A designed minibinder against a Brachybacterium DUF1795 protein

The starting design was a helical, 90-residue minibinder set against the strands and loops of a DUF1795 domain-containing protein from Brachybacterium. Every structure and binding outcome described here was computed, not measured.

Target sequence: MDLERISVTTTTAPGVAVDVDIPGTWEVERRDCAPTLVAKLSAEEAGPFADNIVVTLEPLPSETPRDLEAITAISRAQQHASVPDLHLLEDRPAAVGGLRGHSRALLQTAPPGLTVITRQVFALAGDTLVTLALTSFPFRDRESSALMEQILDTLSIRLDVEDLA

Starting binder: GRYFDSDDPEDREILKEYAGERWEAFLAAAPFDLSDRDDRIVVLEALNSAKRYGKDLLNDPAAREAIKLLIKTDEKFGYFENAEILRKLL

A model of the two together, with the target as the first chain:
Amino acid sequence: MDLERISVTTTTAPGVAVDVDIPGTWEVERRDCAPTLVAKLSAEEAGPFADNIVVTLEPLPSETPRDLEAITAISRAQQHASVPDLHLLEDRPAAVGGLRGHSRALLQTAPPGLTVITRQVFALAGDTLVTLALTSFPFRDRESSALMEQILDTLSIRLDVEDLA
Amino acid sequence: GRYFDSDDPEDREILKEYAGERWEAFLAAAPFDLSDRDDRIVVLEALNSAKRYGKDLLNDPAAREAIKLLIKTDEKFGYFENAEILRKLL
Repeated sequence: MDLERISVTTTTAPGVAVDVDIPGTWEVERRDCAPTLVAKLSAEEAGPFADNIVVTLEPLPSETPRDLEAITAISRAQQHASVPDLHLLEDRPAAVGGLRGHSRALLQTAPPGLTVITRQVFALAGDTLVTLALTSFPFRDRESSALMEQILDTLSIRLDVEDLA
Repeated sequence: GRYFDSDDPEDREILKEYAGERWEAFLAAAPFDLSDRDDRIVVLEALNSAKRYGKDLLNDPAAREAIKLLIKTDEKFGYFENAEILRKLL
């Protein structure tokens, strides 16, 4: 699969940039809010569900402890409360984009009523929570796991990037 | 091509057929080693699909045994939220 380099930034998290390779044929939407980037299979390539990548750069409120384990524990509880039919497959520390991070995998029901797997990684870049998630059909799990490994191998999180006009 | 809509009756019938296919895959893949993530995914996809589109399948002895084994595995891994949800299916 041919991957293409993309750089993800947002005005709400100045000085942070996420660089990653994503499939070149996927449709990309860039936003200046969460989710910061969405890439998905085109309607022509997708079956009943479009596999997708979501990147989020979220500045943390001042009252939120800059403790990734605490943040991901709160996230785990929030996901169990709001995500349809959630089943946790993996939840552990992991290196992410050259930083200490966290890795999660879960099964859920996506809006069309289909069972899907979401693989998430989290890292704290200064005051910004960086999340990358790949959501895919379970029968493509081997291909999607390989894709996620390739994506994560290319993932770079840069801090203190100069904002020059 | 269009994405599926669970409110569309035709799409709902396709999703029910898919659930049946996941159930047959589950039966064909036994016996399971639920410490293996791939095996957990096969079982969980089948059970989750049945919950939405074929609830009678959850009463099958094979499904109930798999749920009991999943609960034990999830508790061993520290995924207690999973175990609470699964107990409601028994």

The binder's second helix lay across the target's strands, with Ile41 and Leu44 on a largely nonpolar patch formed by target His87, Leu89, Leu107 and Ile117. Further along, binder Asn48 hydrogen-bonded to target Thr109 and Thr115, while binder Lys51 and Arg52 paired with target Asp85. On one flank, the binder's opening loop and first helix rested near target Pro48, Pro112 and Leu114. On the other, its fourth and fifth helices and their connecting loop met target Arg76 and the strand from His87 to Asp91.

Each mutant was made from, and compared with, the current lead, meaning the best design so far. Its changes were carried forward only if it took the lead.

1. The first mutant changed binder Tyr3 to Gln, Ile41 to Trp and Asn82 to Phe. Tyr3 had lain against the target loop around Ala43, Ile41 had touched target Leu89 and Ile117, and Asn82 had hydrogen-bonded to target His87 and the Leu88 backbone. These changes greatly weakened predicted binding, and no reliable pose emerged. Crowding by the new rings and lost hydrogen bonds were plausible but inseparable causes.

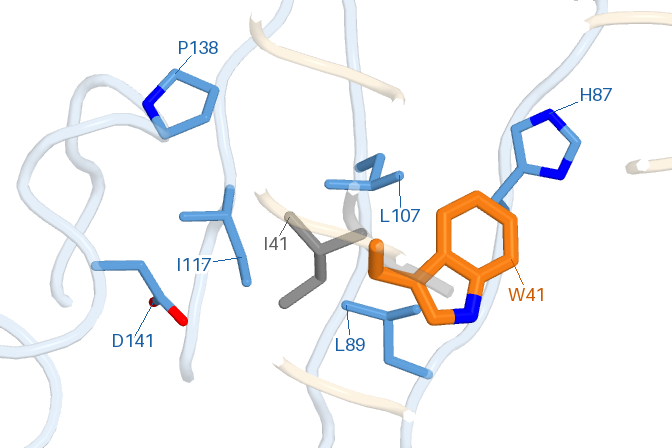
Binder Ile41 to Trp near target Leu89, Ile117 and Pro138, with the old side chain gray, the new one orange and target residues blue. The close-ups each come from a single predicted structure, whose polar contacts are dashed; some don't hold up in repeat predictions, and the text doesn't count them.

2. Binder Asp74 was changed to Asn, Phe80 to Trp and Asn82 to Tyr. Asp74 and Asn82 had hydrogen-bonded to target His87, while Phe80 only grazed target Arg76. When the binder carried these changes, its predicted affinity fell sharply. It could not be placed with confidence, perhaps because the polar contacts around target His87 were disrupted.

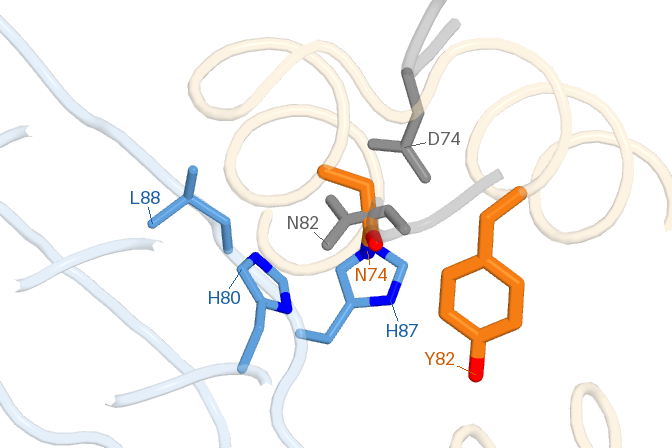
Binder Asn82 to Tyr and Asp74 to Asn, laid onto the earlier pose, beside target His80, His87 and Leu88.

3. Binder Asp38, close to the like-charged target Asp141, was changed to Leu, and Asn82, bonded to target His87 and Leu88, to Ser. The pair was predicted to be affinity-reducing. Leu38 scarcely reached the target, and Ser82 kept the bond to the Leu88 backbone but lost target His87. Serine was probably too short to do all the work of asparagine, outweighing any relief of charge repulsion.

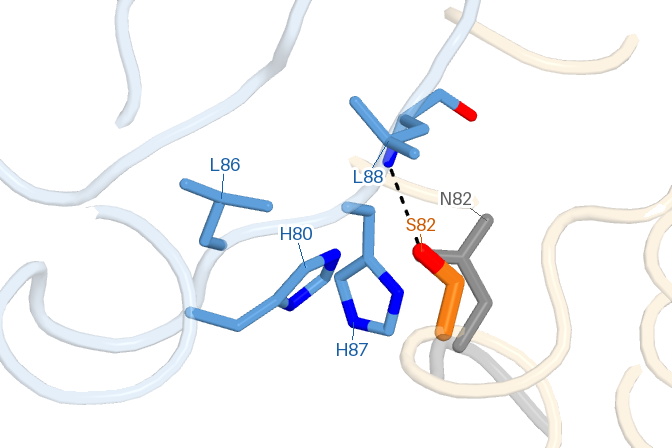
Binder Asn82 to Ser beside target His87 and Leu88.

4. This mutant changed binder Asn48 to Ser and Arg52 to His. Asn48 had bridged target Thr109 and Thr115, and Arg52 had formed a salt bridge with target Asp85. Per the model, the changes probably impaired recognition. Ser48 bonded only to target Thr115, while His52 hydrogen-bonded to target Asp85. The shorter reach of Ser48 was a likely cost, though neither change was tested alone.

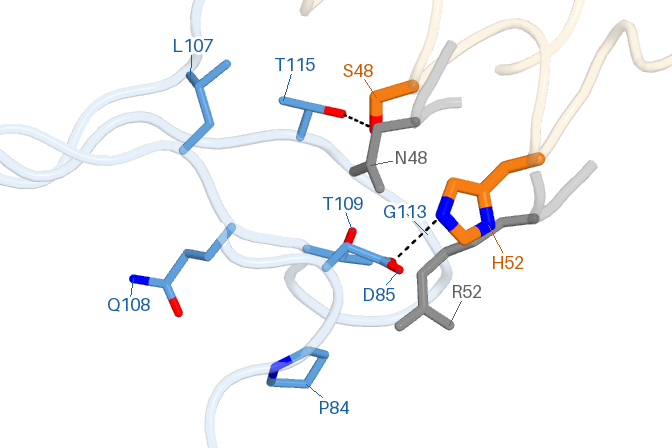
Binder Asn48 to Ser and Arg52 to His near target Asp85, Thr109 and Thr115.

5. Binder Glu45 was changed to Asp and Tyr79 to Phe. Glu45 had rested on target Thr115 and Pro138, while Tyr79 covered target Leu88 through Glu90 and bonded to the Asp91 backbone. For predicted binding, the pair was beneficial, and this mutant became the current lead. Phe79 kept the ring contacts without the hydrogen bond. Asp45 withdrew from target Thr115, which now bonded to binder Ser49, and binder Arg22 reached target Phe139. The shorter acid may have let the helix settle, but either change could have been responsible.

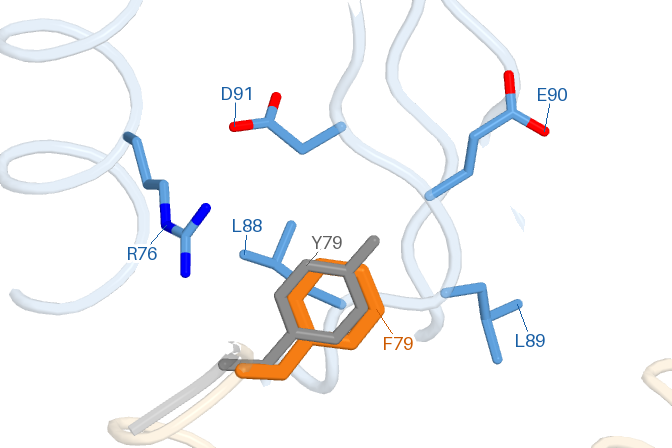
Binder Tyr79 to Phe beside target Leu88, Leu89, Glu90 and Asp91.

6. Binder Glu21 was changed to Gly and Phe77 to Arg. Neither had touched the target consistently. The changes left predicted binding about as it was, and the current lead stood. Arg77 hydrogen-bonded to the backbone of target Leu89, a gain perhaps offset by the cost of ordering a long, flexible side chain.

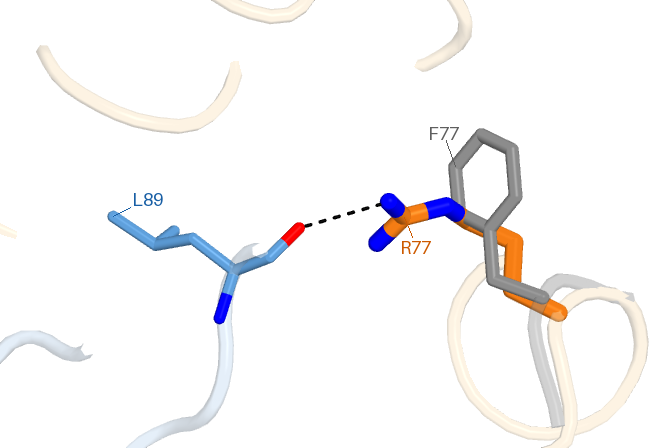
Binder Phe77 to Arg near target Leu89.

7. This mutant changed binder Asp38 to Ile, Arg52 to Glu and Gly78 to Glu. In the current lead, Asp38 paired with target Arg142, Arg52 paired with target Asp85, and the Gly78 backbone bonded to target Arg76. With these changes, expected affinity dropped steeply, and no dependable pose remained. Glu52 probably repelled target Asp85, and replacing glycine may also have strained the binder's loop.

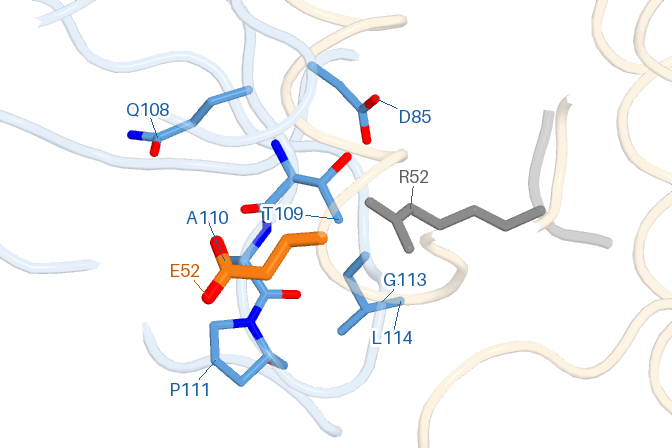
Binder Arg52 to Glu, laid onto the earlier pose, near target Asp85 and Thr109.

8. Binder Phe4 was changed to Leu, Ser6 to Ala and Arg52 to His. In the current lead, Phe4 touched target Pro84, Ser6 brushed target Pro112, and Arg52 met target Asp85 and Thr109. The set was computed to be affinity-enhancing, and the mutant became the current lead. His52 hydrogen-bonded to target Asp85 and Thr109 and lay against Gly113. Leu4 settled on target Pro48, and binder Gly1 made backbone bonds with target Ala43 and Ala46. Better seating at either site could explain the gain. The result also pointed to Ser48, rather than His52, as the fourth mutant's liability.

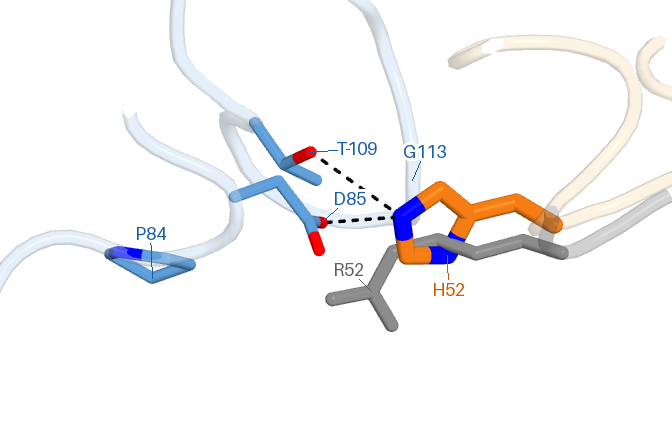
Binder Arg52 to His beside target Asp85, Thr109 and Gly113.

9. The next changes were binder Tyr53 to Phe, Thr73 to Val and Phe77 to Arg. Only Tyr53 had held the target, lying on its Pro112 and Gly113 and bonding to the Pro112 backbone. By the model's account, recognition probably stayed intact, and the current lead was kept. Phe53 preserved the ring contacts and Arg77 again reached target Leu89, suggesting that the tyrosine hydroxyl mattered little.

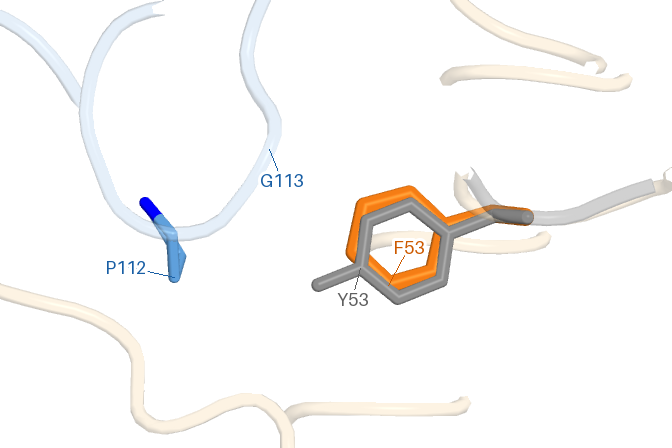
Binder Tyr53 to Phe beside target Pro112 and Gly113.

10. Binder Asp39 was changed to Glu, Leu57 to Arg and Asn59 to Lys. None had a lasting contact with the target. For modelled binding, the changes were neutral and were not retained. The new side chains also stayed off the interface, which probably explained their small effect.

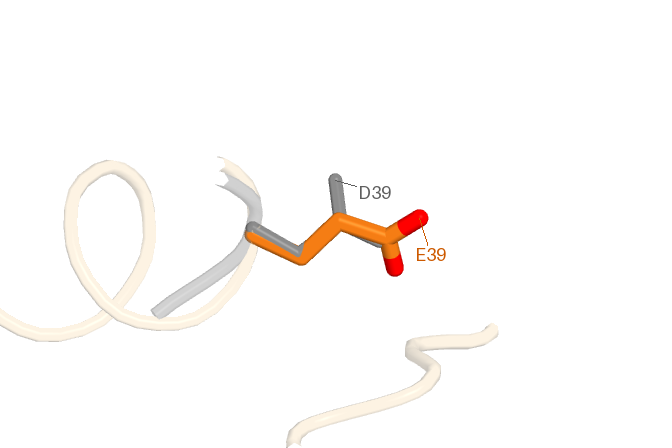
Binder Asp39 to Glu, with no target residue near enough to be drawn.

11. This mutant changed binder Ala6 to Val, Asp74 to Ala and Glu81 to Gln. Ala6 had skimmed target Pro112, Asp74 had bonded to target His87, and Glu81 had paired with target Arg76 and touched His80. The changes severely weakened predicted binding. The binder shifted, none of the new residues kept a steady contact, and its Gly1 backbone bonds disappeared. Removing the two acids probably loosened their flank, though Val6 may have contributed.

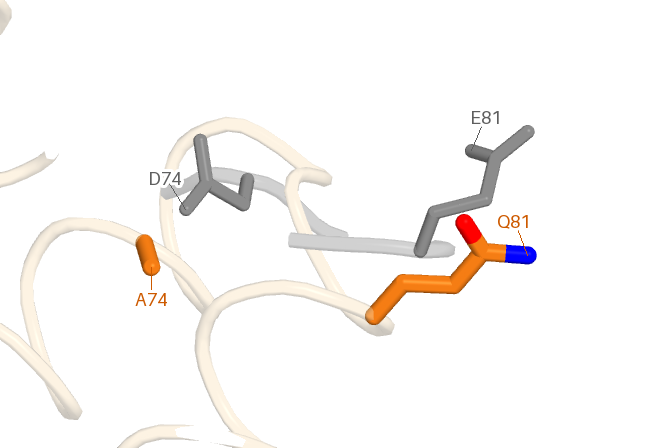
Binder Glu81 to Gln and Asp74 to Ala, with the old binder laid onto the new pose and no target residue close enough to draw.

12. Binder Ala6, at the fringe of target Pro112, was changed to Leu, and Leu86, resting on target His87, to Tyr. When the binder carried both, its computed affinity fell markedly. Leu6 now lay against target Pro112, Tyr86 still touched target His87, and binder Gly1 lost its bond to target Ala43. These modest differences did not explain so large a fall.

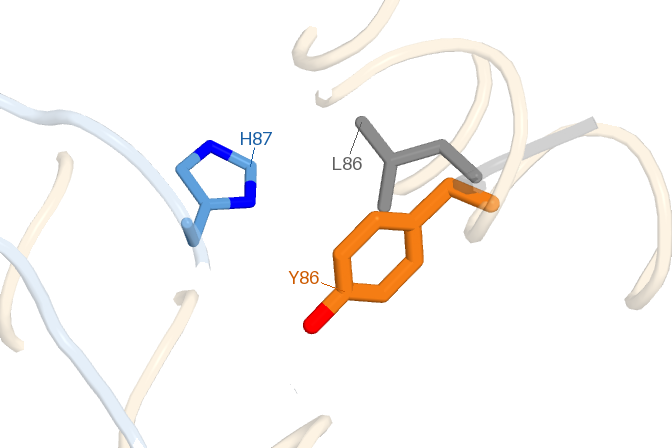
Binder Leu86 to Tyr beside target His87.

13. Binder Tyr3 was changed to Lys and Phe77 to Arg. Neither engaged the target steadily in the current lead. The pair was predicted to be affinity-neutral and was set aside. Lys3 just reached target Pro48, and Arg77 bonded to the target Leu89 backbone, while binder Phe79 lost target Leu88. Once more, the arginine's bond seemed to bring no net benefit.

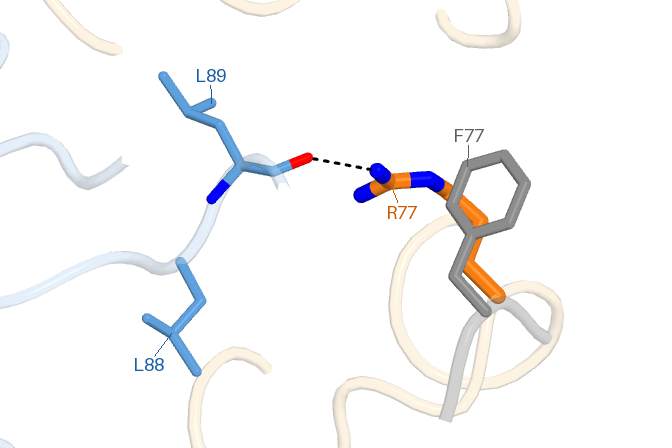
Binder Phe77 to Arg near target Leu88 and Leu89.

14. This mutant changed binder Arg40 to Lys and Asp74 to Ser. Arg40 had lightly touched target Leu89, and Asp74 had hydrogen-bonded to target His87. Per the model, the changes probably impaired recognition severely. Neither new residue held the target, and binder Gly1 lost its backbone bonds. Loss of Asp74 was the likelier cause, since every mutant replacing it fared badly, although always alongside other changes.

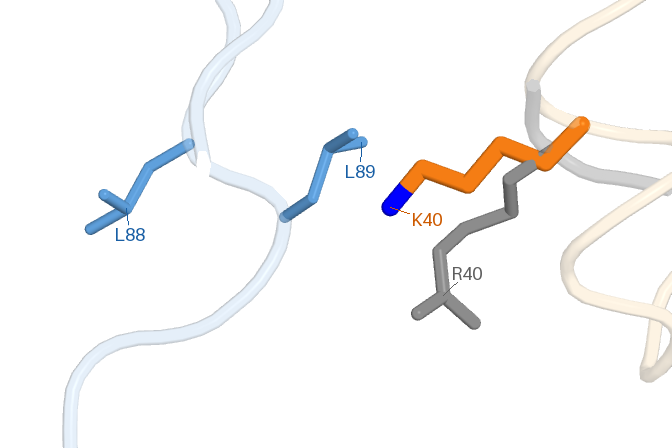
Binder Arg40 to Lys near target Leu88 and Leu89.

15. Binder Arg2 was changed to Ala and Asn48 to His. Arg2 had grazed target Gly47 and Pro48, while Asn48 touched target Asp85 and Leu107 and bonded to Thr109 and Thr115. For predicted binding, the pair was detrimental. His48 lay against target Asp85 and Thr115 without those hydrogen bonds, and binder Gly1 lost its own. The ring apparently could not reproduce the bridge made by the amide.

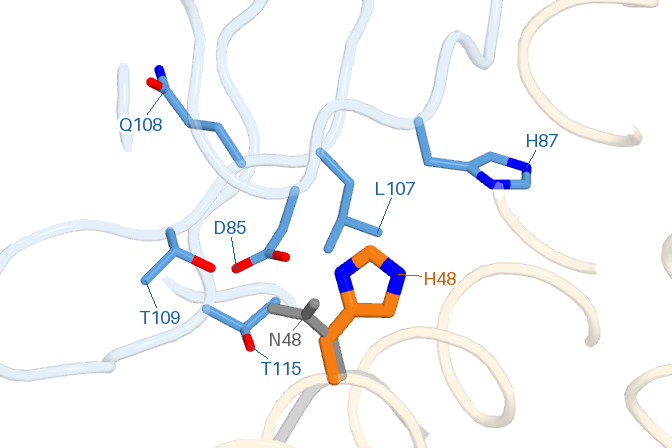
Binder Asn48 to His among target Asp85, Leu107, Thr109 and Thr115.

16. The next changes were binder Arg22 to His, Lys51 to Arg and Gly78 to Ile. Arg22 had lain on target Phe139, Lys51 had paired with target Asp85, and Gly78 had sat at the edge of target Arg76. The changes greatly weakened modelled binding and left the binder's placement uncertain. As in the seventh mutant, the loop may have needed glycine's backbone freedom, but the other changes could not be excluded.

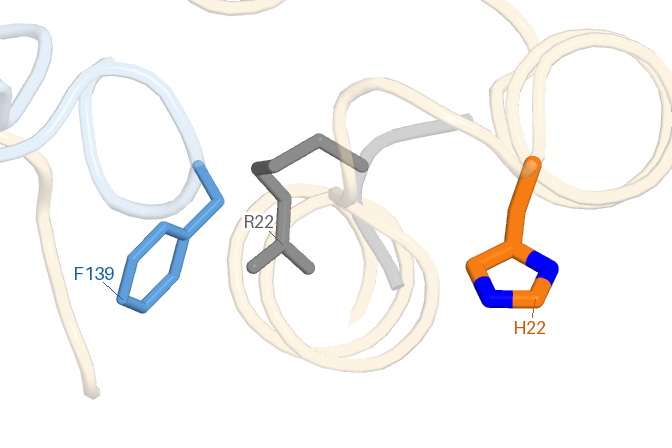
Binder Arg22 to His, laid onto the earlier pose, near target Phe139.

17. Binder Arg37 was changed to Tyr, Ala62 to Ile and Lys72 to Glu. Only Arg37 had engaged the target, pairing with its Glu90 and Asp141 close to the like-charged Arg119. With these changes, predicted affinity held steady, and the current lead remained. Tyr37 rested on target Leu89 and hydrogen-bonded to target Arg119 and Asp141, apparently an even trade for the salt bridges.

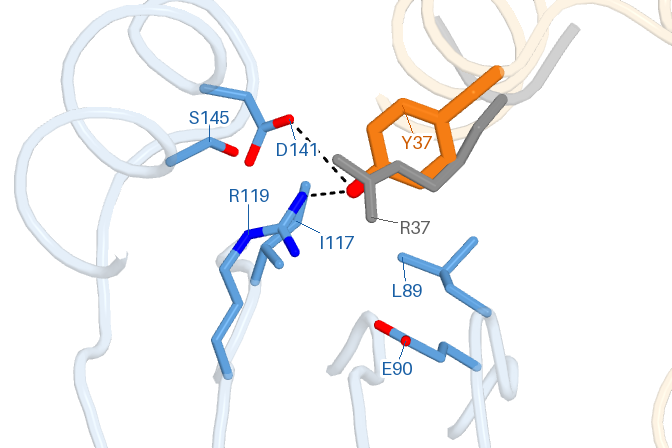
Binder Arg37 to Tyr among target Leu89, Glu90, Arg119 and Asp141.

18. Binder Asp45, resting on target Pro138, was changed to Tyr, and Phe79, spanning target Leu88 through Glu90, to Ile. The pair was computed to be strongly affinity-reducing. Ile79 reached only target Leu88, while Tyr45 extended onto target Thr115 and binder Asn48 lost its hydrogen bonds to the target threonines. Crowding of Asn48 and loss of the flat ring probably outweighed the new contacts made elsewhere.

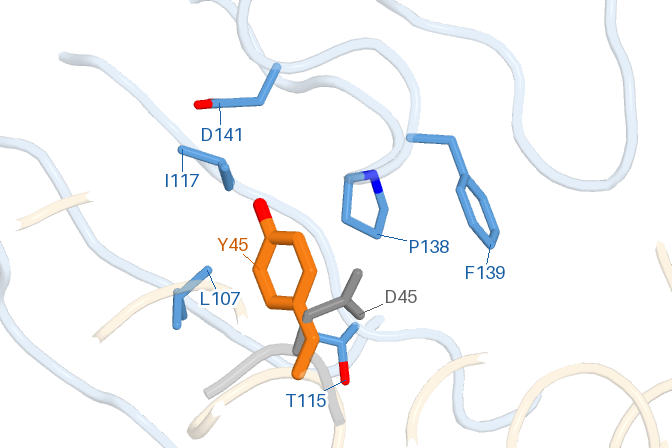
Binder Asp45 to Tyr near target Leu107, Thr115 and Pro138.

The best design overall was the eighth mutant, which combined binder Phe4 to Leu, Ser6 to Ala and Arg52 to His with the inherited Glu45 to Asp and Tyr79 to Phe. It was predicted to bind better than the start, with a confidently modelled interface.

Final binder: GRYLDADDPEDREILKEYAGERWEAFLAAAPFDLSDRDDRIVVLDALNSAKHYGKDLLNDPAAREAIKLLIKTDEKFGFFENAEILRKLL

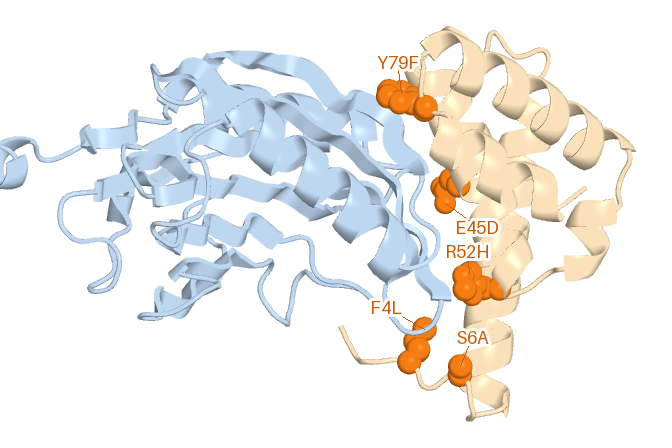
The whole final complex, with the target pale blue, the binder pale orange and side chains that differ from the start as orange spheres.

The predictions favored a binder that covered the target's nonpolar strand surface and surrounded it with closely fitted polar groups. Binder Ile41, Leu44 and an aromatic ring at position 79 supplied the cover, with Leu15 and Tyr18 on target Leu114. Around target His87, the preferred binder residues were Asp74, Asn82 and Leu86, with Glu81 facing target Arg76. Target Thr109 and Thr115 were best served by binder Asn48, with a compact residue at 45, and target Asp85 by binder Lys51 and a hydrogen-bond donor such as His52.

The predictions disfavored replacing binder Asn48, Asp74, Gly78 or Asn82, placing an acid at 52, or adding bulk at 6, 41, 45 or 86, though each inference came from mutants with several changes. Binder positions 37, 53 and 77, and several sites off the interface, tolerated the substitutions tried without predicted gain.